User: The target is bacterial ribosome-binding factor A: MTNPRLSKIKHSQRESLLLHTIAPLFMQIMQDEPQLAGFTITRAELSPKKNSCVIFFHTLGGIKEFEDKRKILVLYKPSLRQALSKSIHGRYTPELRFAYDAQLDKQRRIDDLIDKLKEEGKL
The starting antibody Fv is: VH: QVQLKESGPGLVAPSQSLSITCTVSGFSLTSYGVHWVRQPPGKGLEWLGVISALDNPRYNSALMSRVSISKDNSKSQVFLKMKSLQTDDTAMYYCARRPERGPGSYFGMAYWGQGTSVTVSS VL: QAVVTQESALTTSPGETVTLTCRSSTGAITTSNYPNWVQEKPDHLFTGLIGGTSNRVPGVPARFSGSLIGDKAALTITGAQTEDEAIYFCALYEGLERVFGGGTKLTVL

Backbone model:
């Protein structure tokens, strides 16, 4: 009988493995693609079926910079997936998707609001 | 020591295809992308494309229907192929690589081959 | 397609400071264009000088510096030497492509 807590730990460990494998490859891409220099990988989410993986990015130019330049990432999708298949011990390599990490933006907006309220004396 | 050397056919007839090989030494093609650039006689430089360290090519959009870039990492060779040549494709053809490293913003063509001359003529 | 424009020719003397400029038809050049500079000496000898606005390629003499001045990219040679007589090209990233300027012939008399 599968332990639900152990299953969640193994899922999270697989996400960490994918991120750890992808991050050095992305740093290599950045050395050849100066337009991606402002991008930072933040996390990876593996689907419940483990057949797709979303790699999240943050940029200093926000979601607009991400959307303007994501087409460069898409060009590298096949090569990244091929490199993953050589690095990952498993049944198959998940399909890759790229998304903007809005979580950091939401936290910064909350922090900014708190700072503004402190300046106005409402906290 | 970083070196790049182009080798090509010299003379090619119009409507035929061009193949040029860039042989590199002193670095790995799995660590550095390689650019192709040409210079027509008495004119400036035209970027043709690049093949990345991860084997992804990108091309000058004006030429992308005619240009193909590939490589063999184990042989340290990069290949430029160009079809449907015309006389205005006559040029010196170069391969080039970026500098070794910098603060993440070192992007340029620091090391160049000596070039190979290609003449398109009947 | 973007057009990248440079002075066609400049003349200087040994010891003088000279500045070459590079302009884009699409607007102001920024660090996101990664303006870079390449030197062509006789018999098609190409070497990179500046990668990414101001970052000097290792081994390039300190008299070469890159910058942004107003809307343009600039290559400054502080204390020009006779061996600096060459053709200098700037290149910009425009979208997914690299676009070269027409080159500046620098004469050192």
């Amino acid at each position: 009988m599968t332990n639900p807590r152990l299953s969640k730990i193994k899922h999270s460990q697989r996400e960490s493995l994918l991120l750890h494998t992808i991050a050095p490859l992305f740093m290599q891409i950045m050395q050849d693609e100066p337009q991606l220099a402002g991008f930072t990988i933040t996390r990876a989410e593996l689907s419940p079926k483990k057949n797709s993986c979303v790699i999240f990015f943050h940029t200093l130019g926000g979601i607009k910079e991400f959307e303007d330049k994501r087409k460069i990432l898409v060009l590298y999708k096949p090569s990244l997936r091929q490199a993953l298949s050589k690095s990952i011990h498993g049944r198959y390599t998940p399909e890759l998707r790229f998304a903007y990490d809005a979580q950091l933006d939401k936290q910064r907006r909350i922090d900014d609001l708190i700072d503004k309220l402190k300046e106005e004396g409402k906290l | 020591q970083v070196q790049l050397k182009e080798s090509g056919p010299g003379l090619v007839a119009p409507s035929q295809s061009l193949s040029i090989t860039c042989t590199v030494s002193g670095f790995s093609l799995t660590s550095y992308g390689v650019h192709w650039v040409r210079q027509p006689p008495g004119k400036g430089l035209e970027w043709l494309g690049v093949i990345s360290a991860l084997d992804n090519p990108r091309y000058n959009s004006a030429l992308m229907s005619r240009v193909s870039i590939s490589k063999d990492n184990s042989k340290s060779q990069v290949f430029l192929k160009m079809k449907s040549l015309q006389t205005d494709d006559t040029a010196m053809y170069y391969c080039a690589r970026r500098p070794e490293r910098g603060p993440g913003s070192y992007f340029g063509m620091a090391y160049w081959g000596q070039g190979t001359s290609v003449t398109v003529s009947s | 397609q973007a057009v990248v424009t440079q002075e066609s020719a400049l003349t200087t003397s040994p010891g003088e400071t000279v500045t070459l400029t590079c302009r884009s038809s699409t607007g102001a050049i920024t660090t996101s264009n990664y303006p870079n500079w390449v030197q062509e000496k006789p018999d098609h000898l190409f070497t990179g000088l500046i990668g990414g606005t101001s970052n000097r390629v290792p081994g390039v003499p300190a008299r070469f510096s890159g910058s942004l001045i107003g809307d343009k990219a600039a290559l400054t040679i502080t204390g020009a030497q006779t061996e600096d007589e060459a053709i200098y090209f700037c290149a910009l990233y425009e979208g997914l492509e690299r676009v070269f300027g027409g080159g500046t012939k620098l004469t050192v008399l």
Where does it sit?

Reply: On a mostly helical patch, with each chain numbered sequentially. The heavy chain meets target Gln28 to Pro34, plus Leu75, Tyr76 and Ser79. The light chain covers target Pro34, Gln35, Lys71 and Ile72. All structures and binding outcomes here are computed, and none has been tested experimentally.

User: What does heavy-chain N56I do?

Reply: It is expected to give a stronger binder, and becomes the baseline. In CDR-H2, Asn56 hydrogen-bonds to target Ser79 and the Leu75 backbone while resting against Tyr76. Isoleucine gives up both bonds and packs against Leu75 and Tyr76, although heavy-chain Arg58 loses touch with Leu75. This leucine and aromatic ring seem to suit a nonpolar partner.

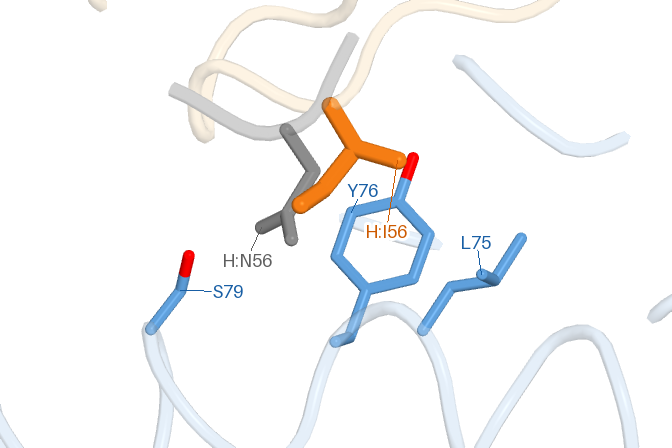
Heavy-chain N56I beside target Leu75, Tyr76 and Ser79, with the old side chain gray, the new one orange and the target blue. Only one of the repeated predictions is pictured each time, with dashes for its possible hydrogen bonds; some don't hold up in repeat predictions, and the text doesn't count them.

User: And heavy-chain Y32L+I56W+R58K?

Reply: A much weaker binder is expected, so the baseline stays. Beforehand, Tyr32 grazes target Asp32, Ile56 lies against Leu75 and Tyr76, and Arg58 forms a salt bridge with Glu33. The variant has no reliable pose to compare. Tryptophan may be too bulky here, but the three edits cannot be separated.

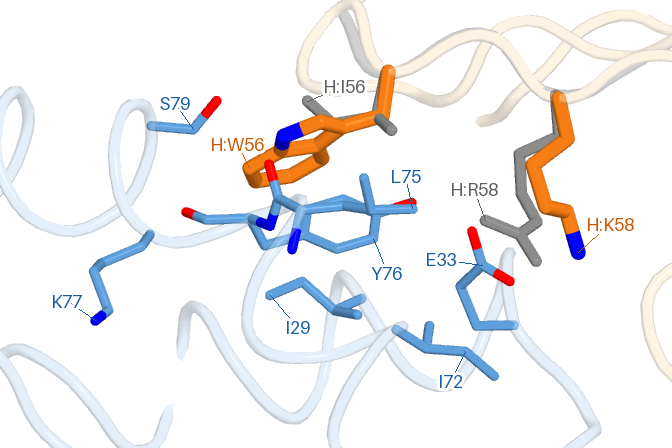
Heavy-chain I56W+R58K, laid onto the baseline pose, near target Glu33, Leu75 and Tyr76.

User: What about heavy-chain I56V?

Reply: This design is expected to be a stronger binder and takes over as the baseline. Valine keeps isoleucine's contacts with target Leu75 and Tyr76, so the contacts alone do not explain the gain. Being one carbon smaller, it may fit more comfortably.

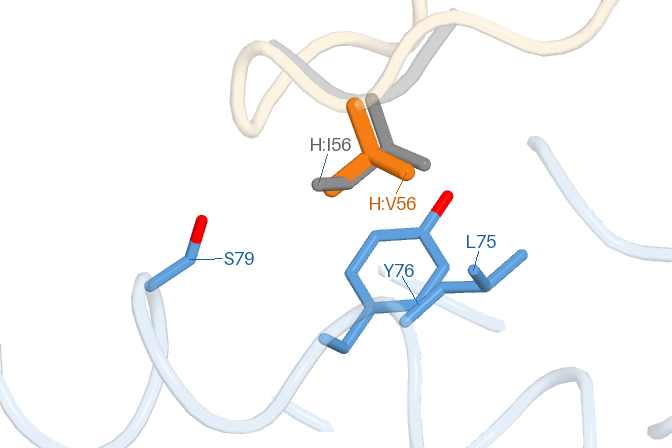
Heavy-chain I56V with target Leu75, Tyr76 and Ser79.

User: How does light-chain S32H fare?

Reply: Predicted binding is about the same, and the edit is not kept. Serine and histidine at this CDR-L1 position both merely brush target Gln35.

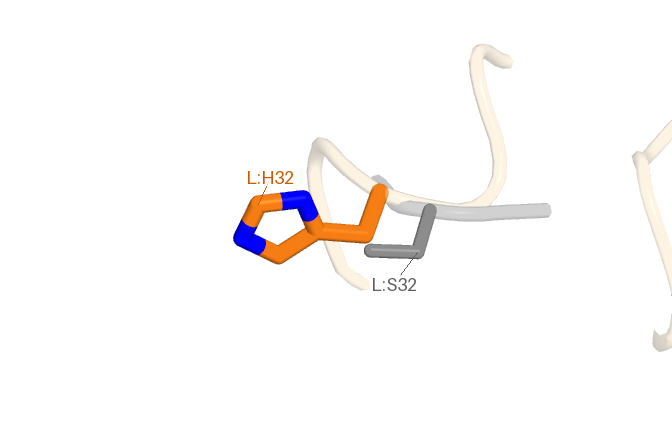
Light-chain S32H, with no target residue near enough to be drawn.

User: And light-chain Y93T?

Reply: No real change in binding is expected, and Tyr93 stays. Threonine packs against target Gln35 as tyrosine does, suggesting that this CDR-L3 contact does not require an aromatic ring.

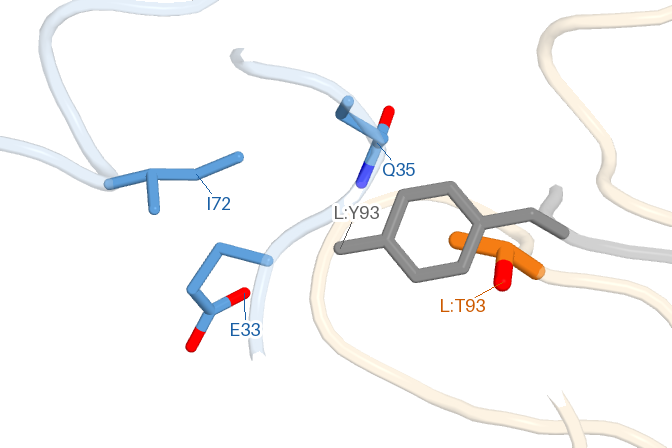
Light-chain Y93T with target Glu33, Gln35 and Ile72.

User: What about heavy-chain S31T+R58N with light-chain S32Q?

Reply: The combination is expected to be a weaker binder and is dropped. Heavy-chain Ser31 skims target Gln28 and Gln31, while threonine skims only Gln28. Light-chain Gln32 gains hydrogen bonds to target Gln35 and Lys69, but heavy-chain Asn58 loses the Glu33 salt bridge and finds no lasting contact. That loss could outweigh the new bonds, though no edit is isolated.

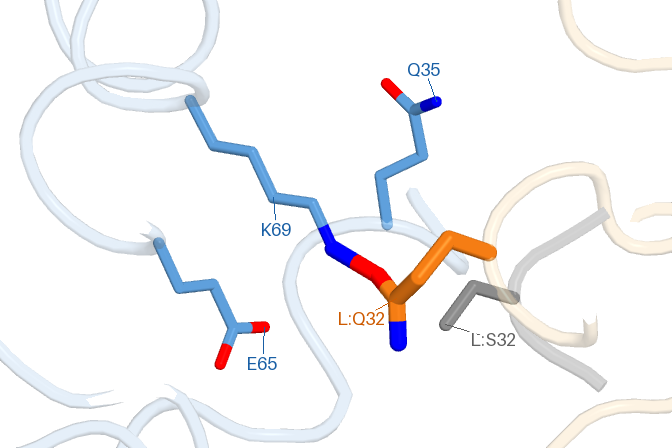
Light-chain S32Q with target Gln35, Glu65 and Lys69.

User: And heavy-chain G33A+P103G with light-chain E94Y?

Reply: Expected binding is essentially level, so the baseline holds. Heavy-chain Ala33 retains glycine's backbone hydrogen bond to target Asp32 and adds packing there. The other two positions make no persistent target contact before or after. Elsewhere, a backbone bond to target Gln28 shifts from heavy-chain Thr30 to Ser31, and light-chain Leu96 reaches target Leu75.

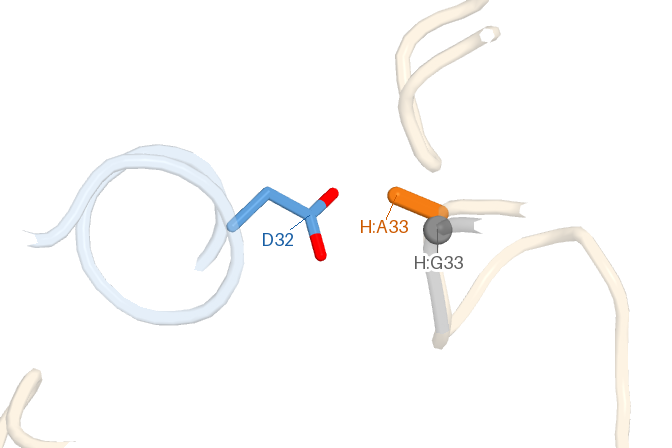
Heavy-chain G33A beside target Asp32.

User: What does light-chain Y34L do?

Reply: It is expected to bind about as well, and is not adopted. Tyr34 packs against target Pro34 and hydrogen-bonds to its backbone. Leucine keeps only the packing, which suggests that covering the proline's nonpolar ring is enough.

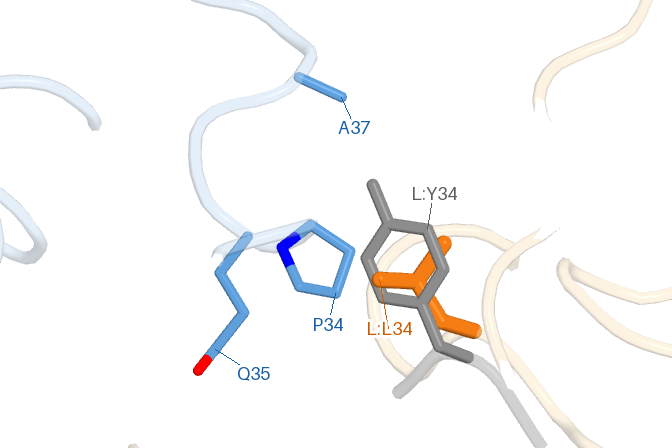
Light-chain Y34L with target Pro34, Gln35 and Ala37.

User: How about heavy-chain Y32L with light-chain S32H+G95I?

Reply: The prediction is a stronger binder, and all three edits enter the baseline. In CDR-L3, Gly95 offers just a backbone hydrogen bond to target Gln35. Isoleucine instead packs against Asp68, Lys69, Lys71 and Ile72, where the lysines' carbon chains can provide nonpolar surface. Light-chain His32 and Tyr93 gain backbone bonds to Gln35.

Heavy-chain Leu32 settles against target Gln31, whereas tyrosine only grazes Asp32. Heavy-chain Arg98 loses its Asp32 salt bridge, along with packing and one hydrogen bond at Gln31. The added Ile95 packing is a plausible contributor, and S32H alone changes little, but the gain belongs to the set.

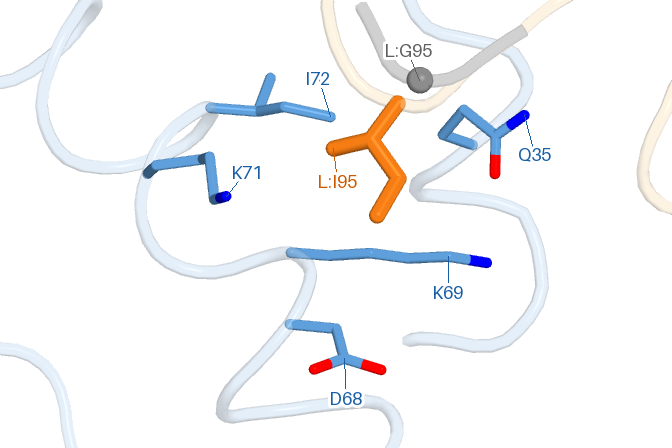
Light-chain G95I with target Gln35, Asp68, Lys69, Lys71 and Ile72.

User: And heavy-chain A53R?

Reply: It is expected to be a far weaker binder, so Ala53 stays. Alanine in CDR-H2 makes a backbone hydrogen bond to target Asp32. Arginine keeps it, packs against Gln28, Gln31 and Asp32, hydrogen-bonds to Gln31 and forms a salt bridge with Asp32. Meanwhile, heavy-chain Leu32 loses its Gln31 contact. Despite the extra interactions, the long side chain may crowd its neighbours.

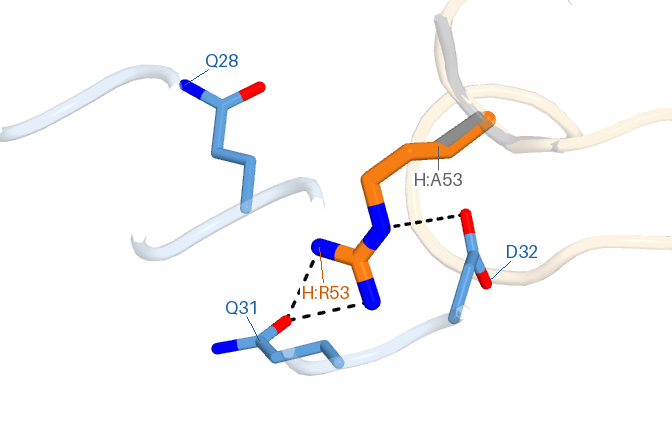
Heavy-chain A53R with target Gln28, Gln31 and Asp32.

User: What about heavy-chain A53M?

Reply: A weaker binder is expected here too, and the baseline stands. Methionine preserves the backbone bond and adds packing against target Gln28 and Asp32, but heavy-chain Leu32 again comes away from Gln31. Since a charged and a neutral long side chain both fare poorly, size is the likely shared problem.

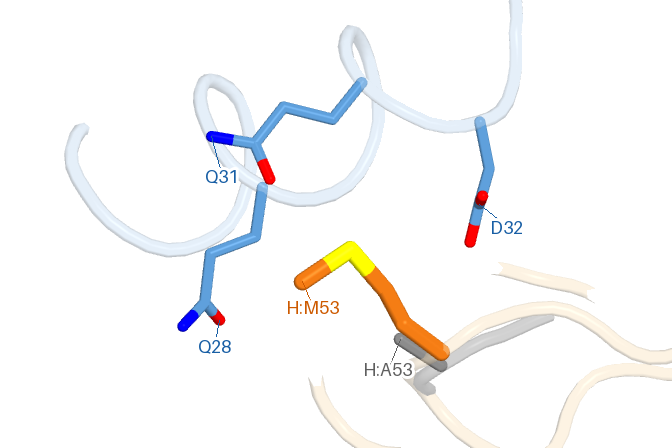
Heavy-chain A53M with target Gln28, Gln31 and Asp32.

User: And heavy-chain R101G?

Reply: Predicted binding hardly moves, and the edit is not kept. Arginine and glycine at this CDR-H3 position both lie at the fringe of target Gln31, so the side chain probably contributes little. Light-chain Ile95 loses its contact with target Asp68 at no evident cost.

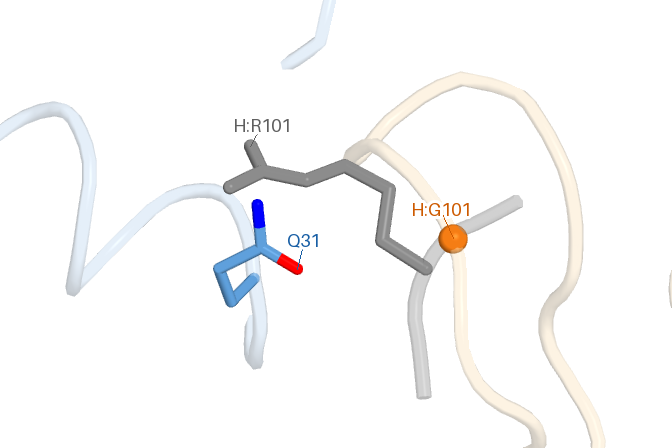
Heavy-chain R101G near target Gln31.

User: How does heavy-chain R58Y fare?

Reply: It is expected to be a comparable binder, and Arg58 remains. In this baseline, arginine pairs with target Glu33 and packs against Leu75. Tyrosine replaces the salt bridge with a hydrogen bond and packs against both residues, while light-chain Leu96 picks up target Ile72. Reaching Glu33 seems to matter more than carrying a charge.

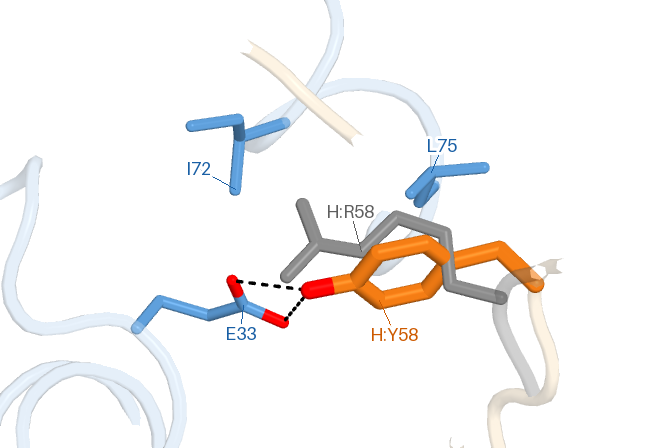
Heavy-chain R58Y with target Glu33, Ile72 and Leu75.

User: And heavy-chain T30K+L54R with light-chain I95V?

Reply: This design is expected to be a much weaker binder and is set aside. In the baseline, heavy-chain Thr30 brushes target Gln28, and heavy-chain Leu54 packs against Ile29 and Tyr76 with a backbone bond to Ser79. Light-chain Ile95 covers the patch from Asp68 to Ile72. No dependable pose emerges for the variant. Putting arginine against nonpolar Ile29 and Tyr76 could be costly, but the other edits may contribute.

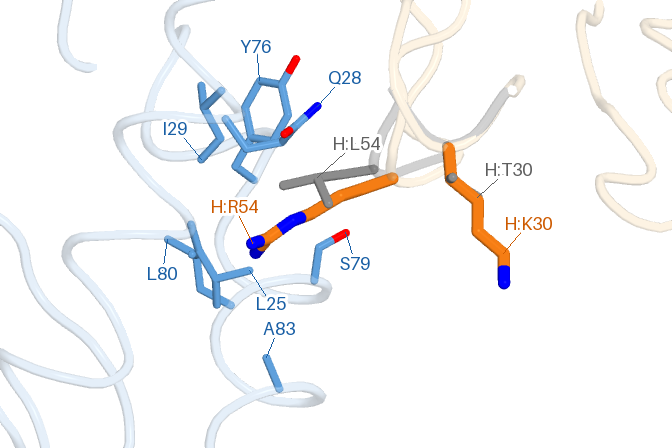
Heavy-chain T30K+L54R, laid onto the baseline pose, near target Gln28, Ile29, Tyr76 and Ser79.

User: Which design is best overall?

Reply: The one carrying heavy-chain Y32L+N56V and light-chain S32H+G95I. It is expected to be a much stronger binder than the start, with a confidently modelled interface.

Its sequence is: VH: QVQLKESGPGLVAPSQSLSITCTVSGFSLTSLGVHWVRQPPGKGLEWLGVISALDVPRYNSALMSRVSISKDNSKSQVFLKMKSLQTDDTAMYYCARRPERGPGSYFGMAYWGQGTSVTVSS VL: QAVVTQESALTTSPGETVTLTCRSSTGAITTHNYPNWVQEKPDHLFTGLIGGTSNRVPGVPARFSGSLIGDKAALTITGAQTEDEAIYFCALYEILERVFGGGTKLTVL

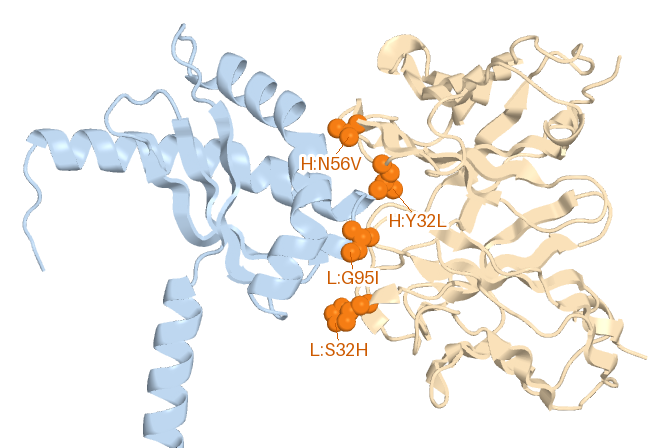
The final complex, with the target pale blue, the binder pale orange and side chains that differ from the start as orange spheres.

User: What does this target want from a binder?

Reply: The predictions favor nonpolar packing around target Ile29, Leu75 and Tyr76, supplied by leucine at heavy-chain 54 and a compact valine at 56. Target Asp32 takes backbone hydrogen bonds from small residues at heavy-chain 33 and 53. Target Glu33 suits a far-reaching hydrogen-bond donor at heavy-chain 58, either arginine or tyrosine.

Tyrosine or leucine at light-chain 34 covers target Pro34, and nearby light-chain residues make backbone bonds with Gln35. Light-chain Ile95, against target Asp68 to Ile72, is favored together with light-chain His32 and heavy-chain Leu32.

The clearest thing to avoid is a long side chain at heavy-chain 53, even one that adds contacts. Arginine at heavy-chain 54, tryptophan at 56 and asparagine or lysine at 58 also warrant caution, though each appears only alongside other edits.